# Editing a nanobody against a betaproteobacterial thioredoxin

The nanobody covered a loop-rich surface of a thioredoxin from Betaproteobacteria, with a tryptophan and the start of a helix on one side and a group of lysine and arginine side chains on the other. All structures and changes in binding described here were computed, not measured.

Target sequence: MAIGYKTMPPQPPDYGSGPAVLEFGVDWCSHCRGAQESIGQVLGGVAGLAHYRIEDGPGRPLGRAFKIKRWPTLVFLHDGREVERLVRPVGVEPIREALDKALHPPAADDKAAAAL

Starting nanobody: QVQLQESGGGLVQAGGSLRLSCAASGSISRFKYVGWYRQAPGKEREQVAGIAITGATMYADSVKGRFTISRDNDTVYLQMNSLKPEDTAVYYCAASDDDGSYPPDEMDYWGQGTQVTVSS

Modelled complex:
């Protein structure tokens, strides 16, 4: 069964206002498949959450722009700005904590200064 | 210790073809992911193709339709057709016990490379 990573995902800045989650991966990756239950349990509990599954790989521009190195990687956004990311999360708790930051974002000062 | 060895490189005219091979000192079929990478002078190493243990393949857009990655029990191949001068590079085979790693610095094992030169 395919997870549903897309080769032509929404482009910046078209992630909408409020919370969004970008999940980078590929359907055949064992880590991606192993994470789906935890991801679905947490993210599926928020009605209307913008959750995009983005295929990464050679020459994929969005994965390059976000500097994705391992799959799955979840990038948590609020108003198009990254507030947290998780690399290969295990269990529901890290995902819940990161989602909470997208729903209730911290002040935009600490992480933005380290960008680049 | 695993050793990867590429072969099949050389000099070819634009429009020509080459077939690269990658063999492991053990069995290459044990790895979850095998990729072909290239590095041109003054450029970053980039992945051009990959094949998962499941048989799924991926290609860079710059080579899609021209290059084909494949495998048998002992060898991973890269068939390179319609070669262009911009394909000139050292080509590396790399393998990983991890099927979710990208970019090149995340691969576990690397070959020594084979030169491919495409003349105009």
């Amino acid at each position: 069964m395919a997870i549903g990573y897309k080769t032509m995902p929404p482009q910046p800045p078209d992630y909408g206002s409020g919370p969004a989650v970008l999940e980078f991966g590929v359907d055949w990756c064992s880590h991606c498949r192993g994470a789906q239950e935890s991801i679905g349990q947490v993210l599926g509990g928020v009605a209307g959450l913008a959750h995009y599954r983005i295929e990464d790989g050679p020459g994929r521009p969005l994965g390059r722009a976000f500097k994705i190195k391992r799959w799955p990687t979840l990038v948590f956004l609020h108003d198009g700005r990254e507030v947290e990311r998780l690399v290969r999360p295990v269990g529901v708790e890290p995902i819940r904590e990161a989602l909470d930051k997208a729903l209730h974002p911290p002040a935009a000062d600490d992480k933005a200064a380290a960008a680049l | 210790q695993v050793q990867l060895q590429e072969s099949g490189g050389g000099l070819v005219q634009a429009g020509g073809s080459l077939r690269l091979s990658c063999a492991a000192s053990g069995s290459i079929s044990r790895f979850k992911y095998v990729g072909w990478y290239r590095q041109a002078p003054g450029k970053e190493r980039e992945q051009v193709a990959g094949i998962a243990i499941t048989g799924a393949t991926m290609y860079a857009d710059s080579v899609k339709g021209r290059f084909t990655i494949s495998r048998d029990n002992d060898t991973v191949y890269l068939q390179m057709n319609s070669l262009k001068p911009e394909d000139t590079a050292v080509y590396y085979c790399a393998a990983s016990d991890d099927d979710g790693s990208y970019p090149p610095d995340e691969m576990d094992y690397w070959g020594q490379g084979t030169q491919v030169t495409v003349s105009s």

Numbering runs sequentially along each chain, without an antibody scheme. Each variant was built from and compared with the reference, the best design up to that point.

## D98N+D99L

The D98N+D99L variant was predicted to be a far weaker binder than the starting reference. In CDR3, D98 had hydrogen-bonded to target H31 and formed a salt bridge with target R88, while D99 had hydrogen-bonded to the backbone and side chain of target S30. Both negative charges were removed, and the variant could not be placed reliably on the target.

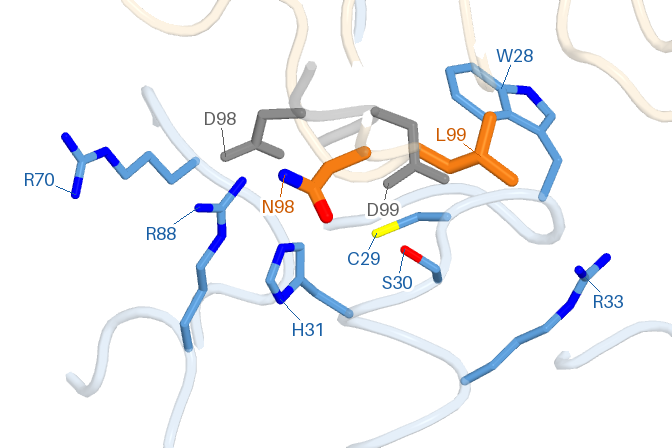
D98N+D99L near target S30, H31 and R88, with old side chains gray, new ones orange and target residues blue. In every panel, a dashed line is a polar contact in that particular model; a bond that most other predictions lack is treated as absent in the text.

## Y33R+M58R

Once Y33R+M58R was introduced, the predicted interaction weakened sharply. Y33 in CDR1 and M58 in CDR2 had both rested against target W28, and M58 also met target V26, E55, G57 and P58. No dependable complex emerged, but charged arginines probably suited these largely nonpolar contacts poorly.

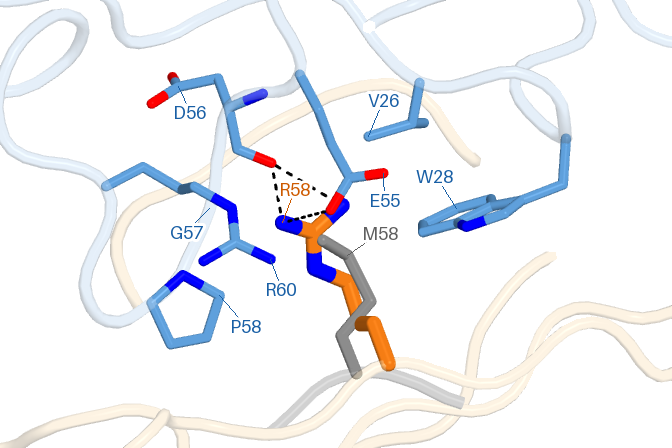
M58R among target V26, W28, E55, G57 and P58.

## Y59W+G100I

The Y59W+G100I change hurt predicted binding. Y59 in CDR2 had only grazed target P58 and R60, whereas the backbone of G100 in CDR3 had hydrogen-bonded to target W71 and R88. A branched side chain may have obstructed that close approach, though the variant's placement was uncertain.

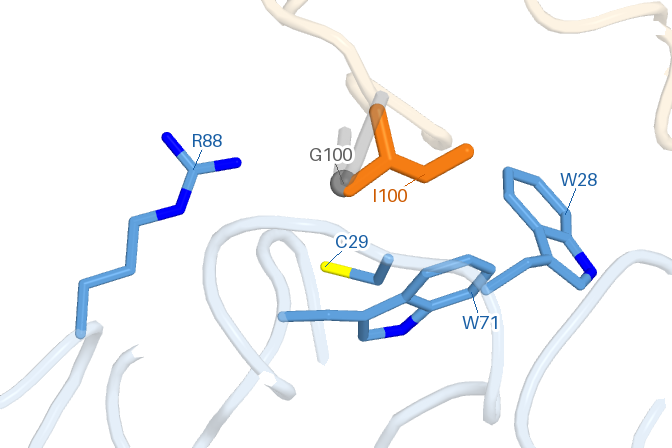
G100I beside target W28, C29, W71 and R88.

## D98L+D99Y

The D98L+D99Y variant was computed to bind far more weakly than the reference. Leucine could not reproduce the polar bonds of binder D98 to target H31 and R88, and tyrosine was much bulkier than the aspartate beside target S30. Without a trustworthy pose, these explanations remained inferences.

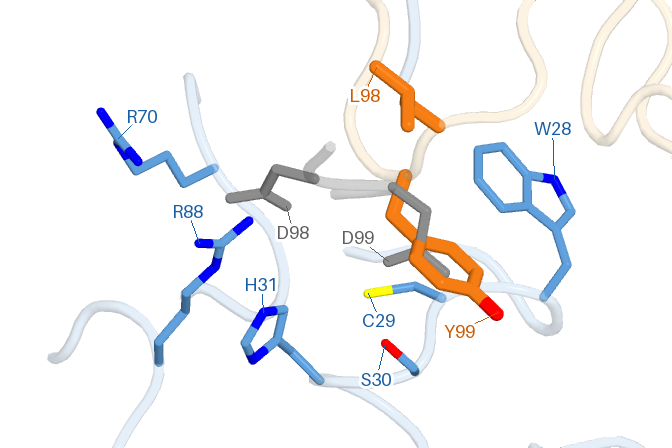
D98L+D99Y near target S30, H31 and R88.

## D99L+G100S

With D99L+G100S, the modelled interaction became much weaker. Binder D99 had held target S30, and neighbouring G100 had lain backbone to backbone with target W71. Leucine's side chain offered no hydrogen bonds, and serine may have restricted the loop, but the new contacts could not be established.

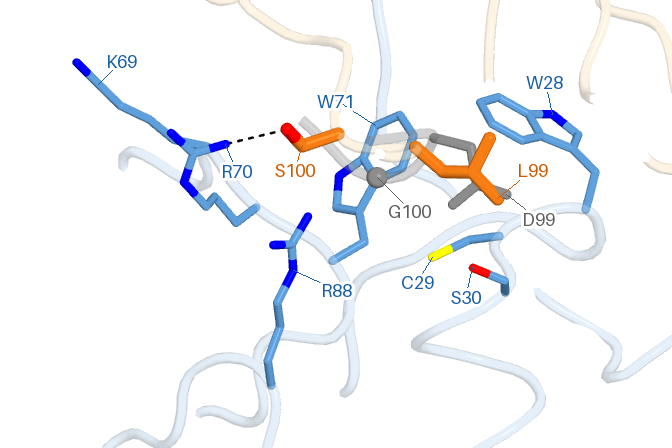
D99L+G100S beside target S30, W71 and R88.

## D99Y+D105E

The D99Y+D105E change was predicted to hurt binding. In CDR3, glutamate preserved the charge that D105 had paired with target K69, so losing the aspartate at target S30 seemed the likelier cause. The complex was too uncertain to confirm this.

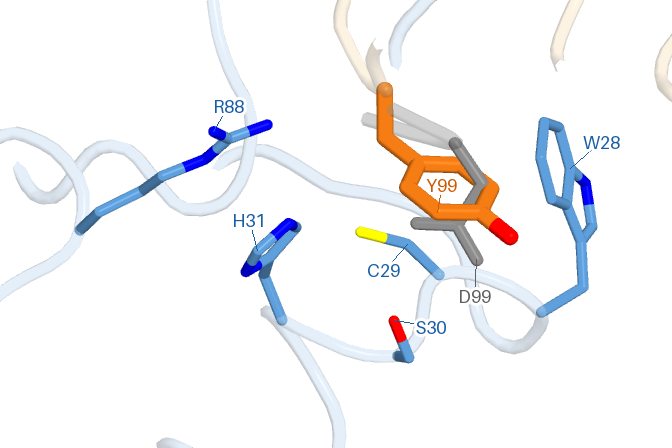
D99Y near target W28, C29, S30 and H31.

## A56Q+P103Y

The A56Q+P103Y variant was a far stronger predicted binder and became the reference. Position 56 in CDR2 touched target W28 before and after. In CDR3, Y103 kept proline's contact with target K69 and added a hydrogen bond to target R64, which proline's side chain could not make.

Nearby, binder S101 and E106 settled against target R70, and E106 gained a salt bridge with target K69, while framework Q47 left target P58. These changes pointed toward the tyrosine, although the edits were not tested separately.

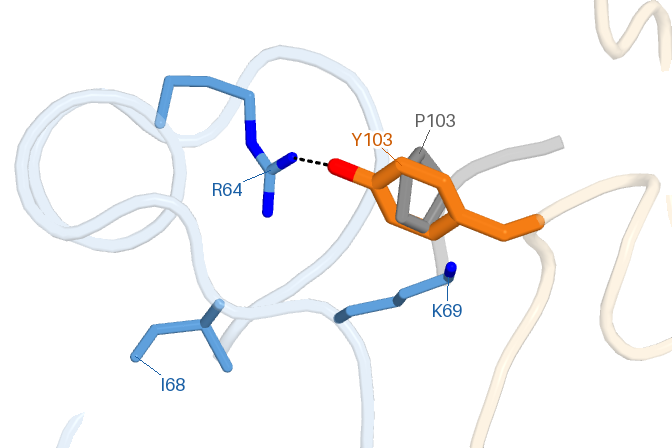
P103Y beside target R64, I68 and K69.

## G100S+Y103S

Once G100S+Y103S was introduced, predicted binding fell far below that of the new reference. Binder S103 still touched target K69 but lost the bond to target R64. Binder S100 kept glycine's backbone bonds and added others to target S30 and H31, while binder D98 lost its bond to H31. The additions apparently did not offset the losses.

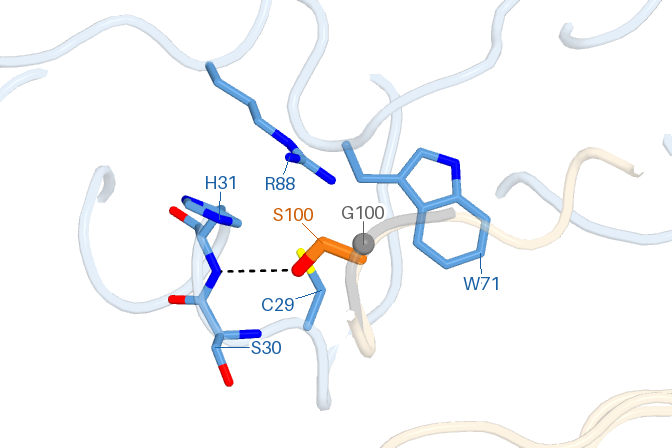
G100S among target S30, H31, W71 and R88.

## D99V+Y102S

The D99V+Y102S change badly hurt computed binding. Binder V99 touched target W28 but made no bonds to target S30. Y102 in CDR3 had lain against target G57, P58 and W71 and hydrogen-bonded to R64, whereas serine scarcely reached G57 and P58, probably leaving that surface poorly covered.

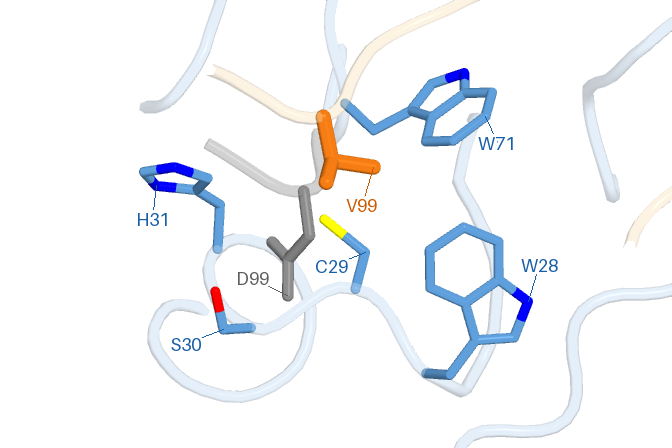
D99V near target W28, C29 and S30.

## Q56S+D99L

The Q56S+D99L variant was expected to bind much more weakly than the reference. Both new residues touched target W28. Binder L99 hydrogen-bonded to target S30 only backbone to backbone, and binder E106 lost its hold on target K69. Leucine seemingly could not stand in for a carboxylate at the start of the target helix.

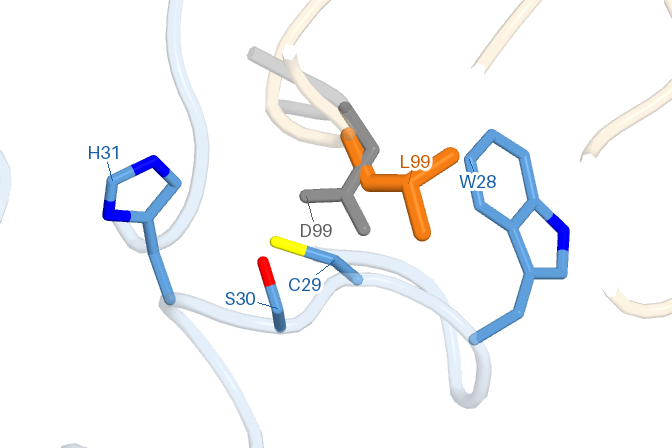
D99L beside target W28, C29, S30 and H31.

## D99Y+S101D

With D99Y+S101D, the predicted interaction weakened greatly. Binder S101 had hydrogen-bonded to the backbone of target K69 and leaned on target R70, while binder D99 had held target S30. No convincing pose was found. The loop's net charge was unchanged, suggesting that negative charge alone was not enough.

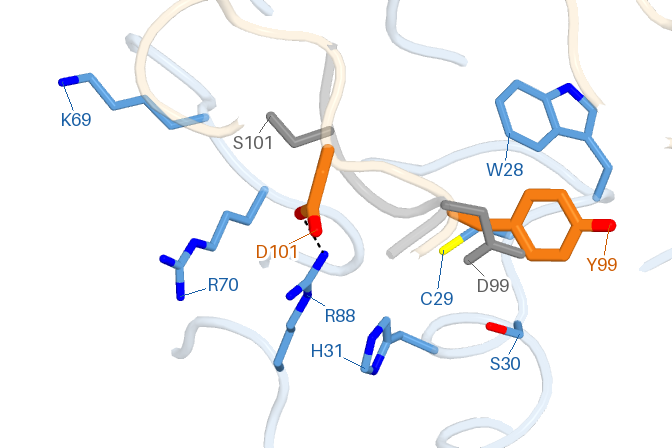
D99Y+S101D near target S30, K69 and R70.

## G100N+Y102M

The G100N+Y102M change severely hurt modelled binding. Binder N100 kept the backbone bond with target W71 and touched target H31 and R88, but lost the hydrogen bond to R88. Binder M102 still met target P58 and W71 but, lacking tyrosine's hydroxyl, made no bond to target R64. Either loss could have contributed.

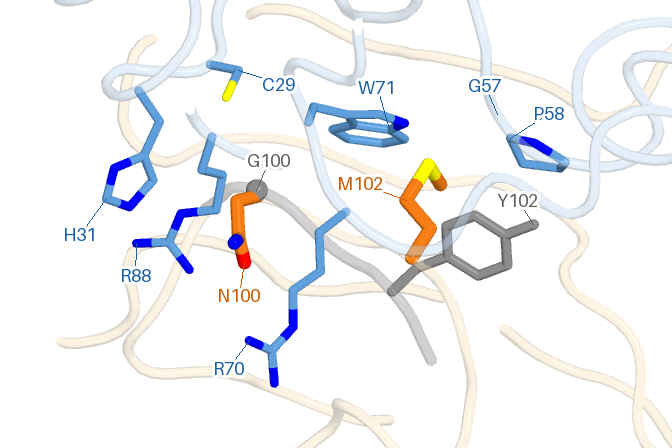
G100N+Y102M among target H31, P58, W71 and R88.

## D98N+E106G

The D98N+E106G variant was a far weaker predicted binder than the reference. Binder N98 still hydrogen-bonded to target H31 but lost the salt bridge with target R88. Glycine at CDR3 position 106 gave up both packing and salt bridges with target K69 and R70. Together, the losses suggested that these basic residues favored acidic partners.

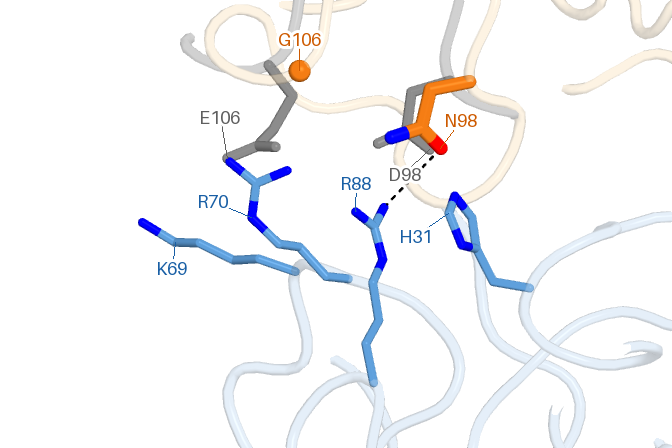
D98N+E106G beside target H31, K69, R70 and R88.

## K32I+Q56I

Once K32I+Q56I was introduced, the computed interaction weakened steeply. K32 in CDR1 had hydrogen-bonded to target S30, whereas nonpolar I32 made no lasting contact. Binder I56 stayed against target W28, and binder E106 lost its salt bridge with target K69. The missing bond to S30 was a plausible cause, though not isolated.

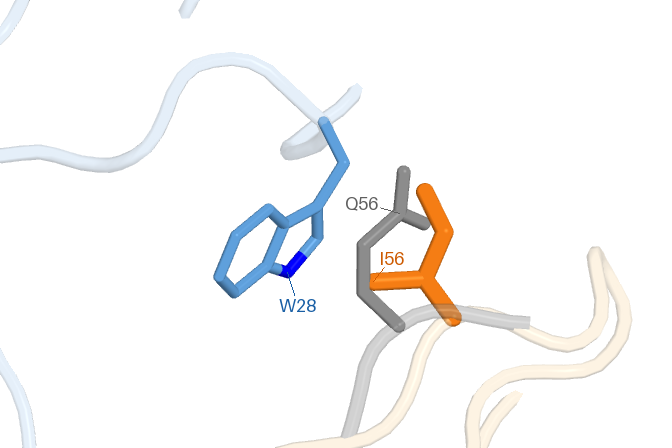
Q56I beside target W28.

## Q56A+Y103W

The Q56A+Y103W change helped predicted binding, and this variant became the reference. Binder position 56 returned to alanine, still touching target W28. Binder W103 stayed against target K69 and exchanged tyrosine's bond to target R64 for one to the backbone of target I68. The broad indole ring and its NH donor may have suited this loop better, even though binder S101 lost contact with target R70 and binder E106 lost its salt bridge with target K69.

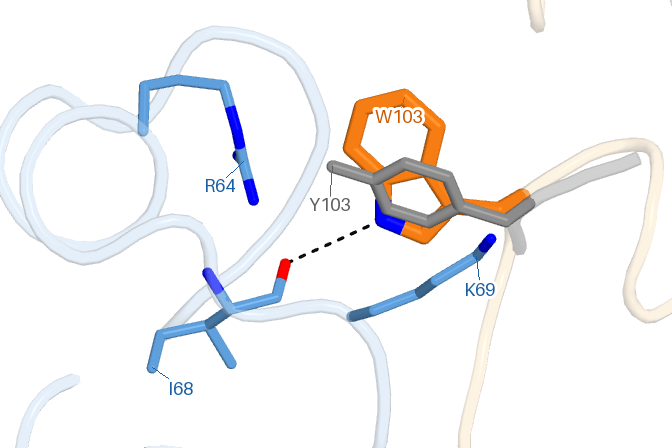
Y103W beside target R64, I68 and K69.

## D99F+W103D

The D99F+W103D variant was predicted to bind far more weakly than the new reference. It removed both the carboxylate that bonded to target S30 and the ring that met target I68 and K69, probably loosening separate CDR3 anchors. Its position on the target could not be determined with confidence.

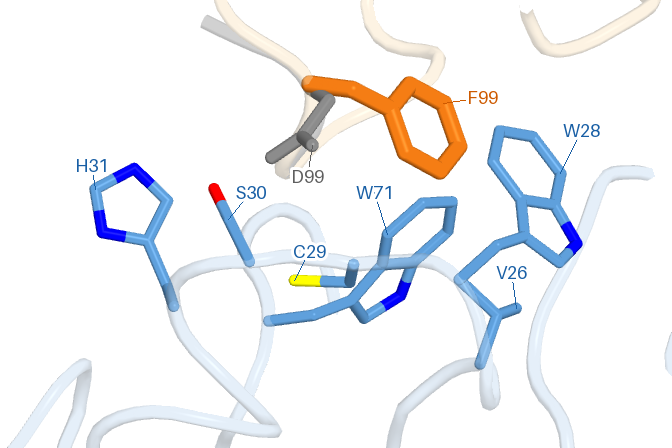
D99F near target W28, C29, S30 and W71.

## D99S+Y102F

With D99S+Y102F, the modelled interaction weakened. Binder S99 kept a bond to the backbone of target S30 but not to its side chain. Binder F102 lay against target G57, P58, R64 and W71, without tyrosine's hydrogen bonds to G57 and R64. Preserving part of each residue's role may have limited the damage.

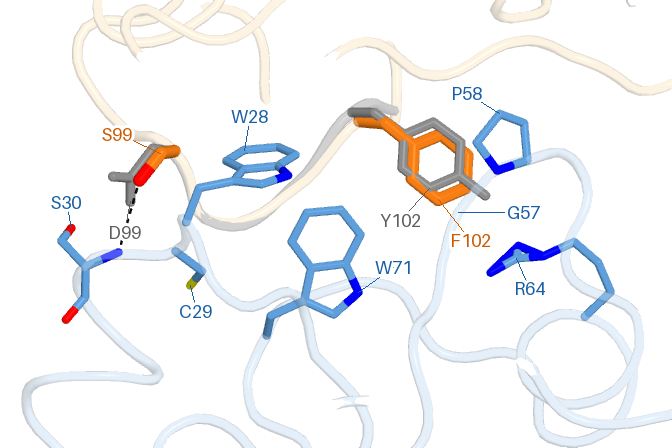
D99S+Y102F among target S30, G57, P58, R64 and W71.

## The resulting design

The best design was the Q56A+Y103W variant, predicted to bind far better than the start, with moderate confidence in its modelled interface. Because position 56 had reverted, P103W was the only net edit and accounted for the overall gain.

Final nanobody: QVQLQESGGGLVQAGGSLRLSCAASGSISRFKYVGWYRQAPGKEREQVAGIAITGATMYADSVKGRFTISRDNDTVYLQMNSLKPEDTAVYYCAASDDDGSYWPDEMDYWGQGTQVTVSS

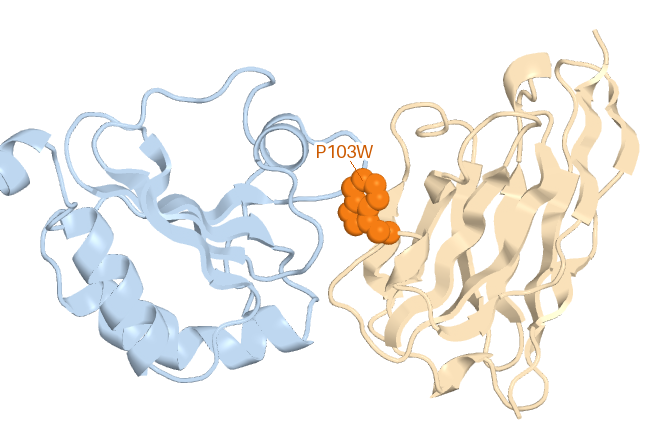
The final complex, with the target pale blue, the binder pale orange and the P103W side chain as orange spheres.

## What the predictions favored

CDR3 carried most of the interface. The predictions favored a large aromatic residue able to hydrogen-bond at binder position 103, with tryptophan against target I68 and K69 in the best design. They also favored keeping binder Y102 over target G57, P58 and W71, and glycine at 100 for a close backbone approach to target W71 and R88.

Acidic side chains were favored where they had specific partners: binder D98 with target H31 and R88, D99 with target S30, and D105 and E106 with target K69 and R70. Outside CDR3, binder Y33, A52, A56 and M58 supplied uncharged packing around target W28.

The changes to avoid were hydrophobic or aromatic residues at binder position 99, larger residues at 100, small ones at 102 or 103, loss of charge at 32, 98 or 106, and arginines at 33 and 58. Each was tried alongside another edit, so these individual preferences remained inferences.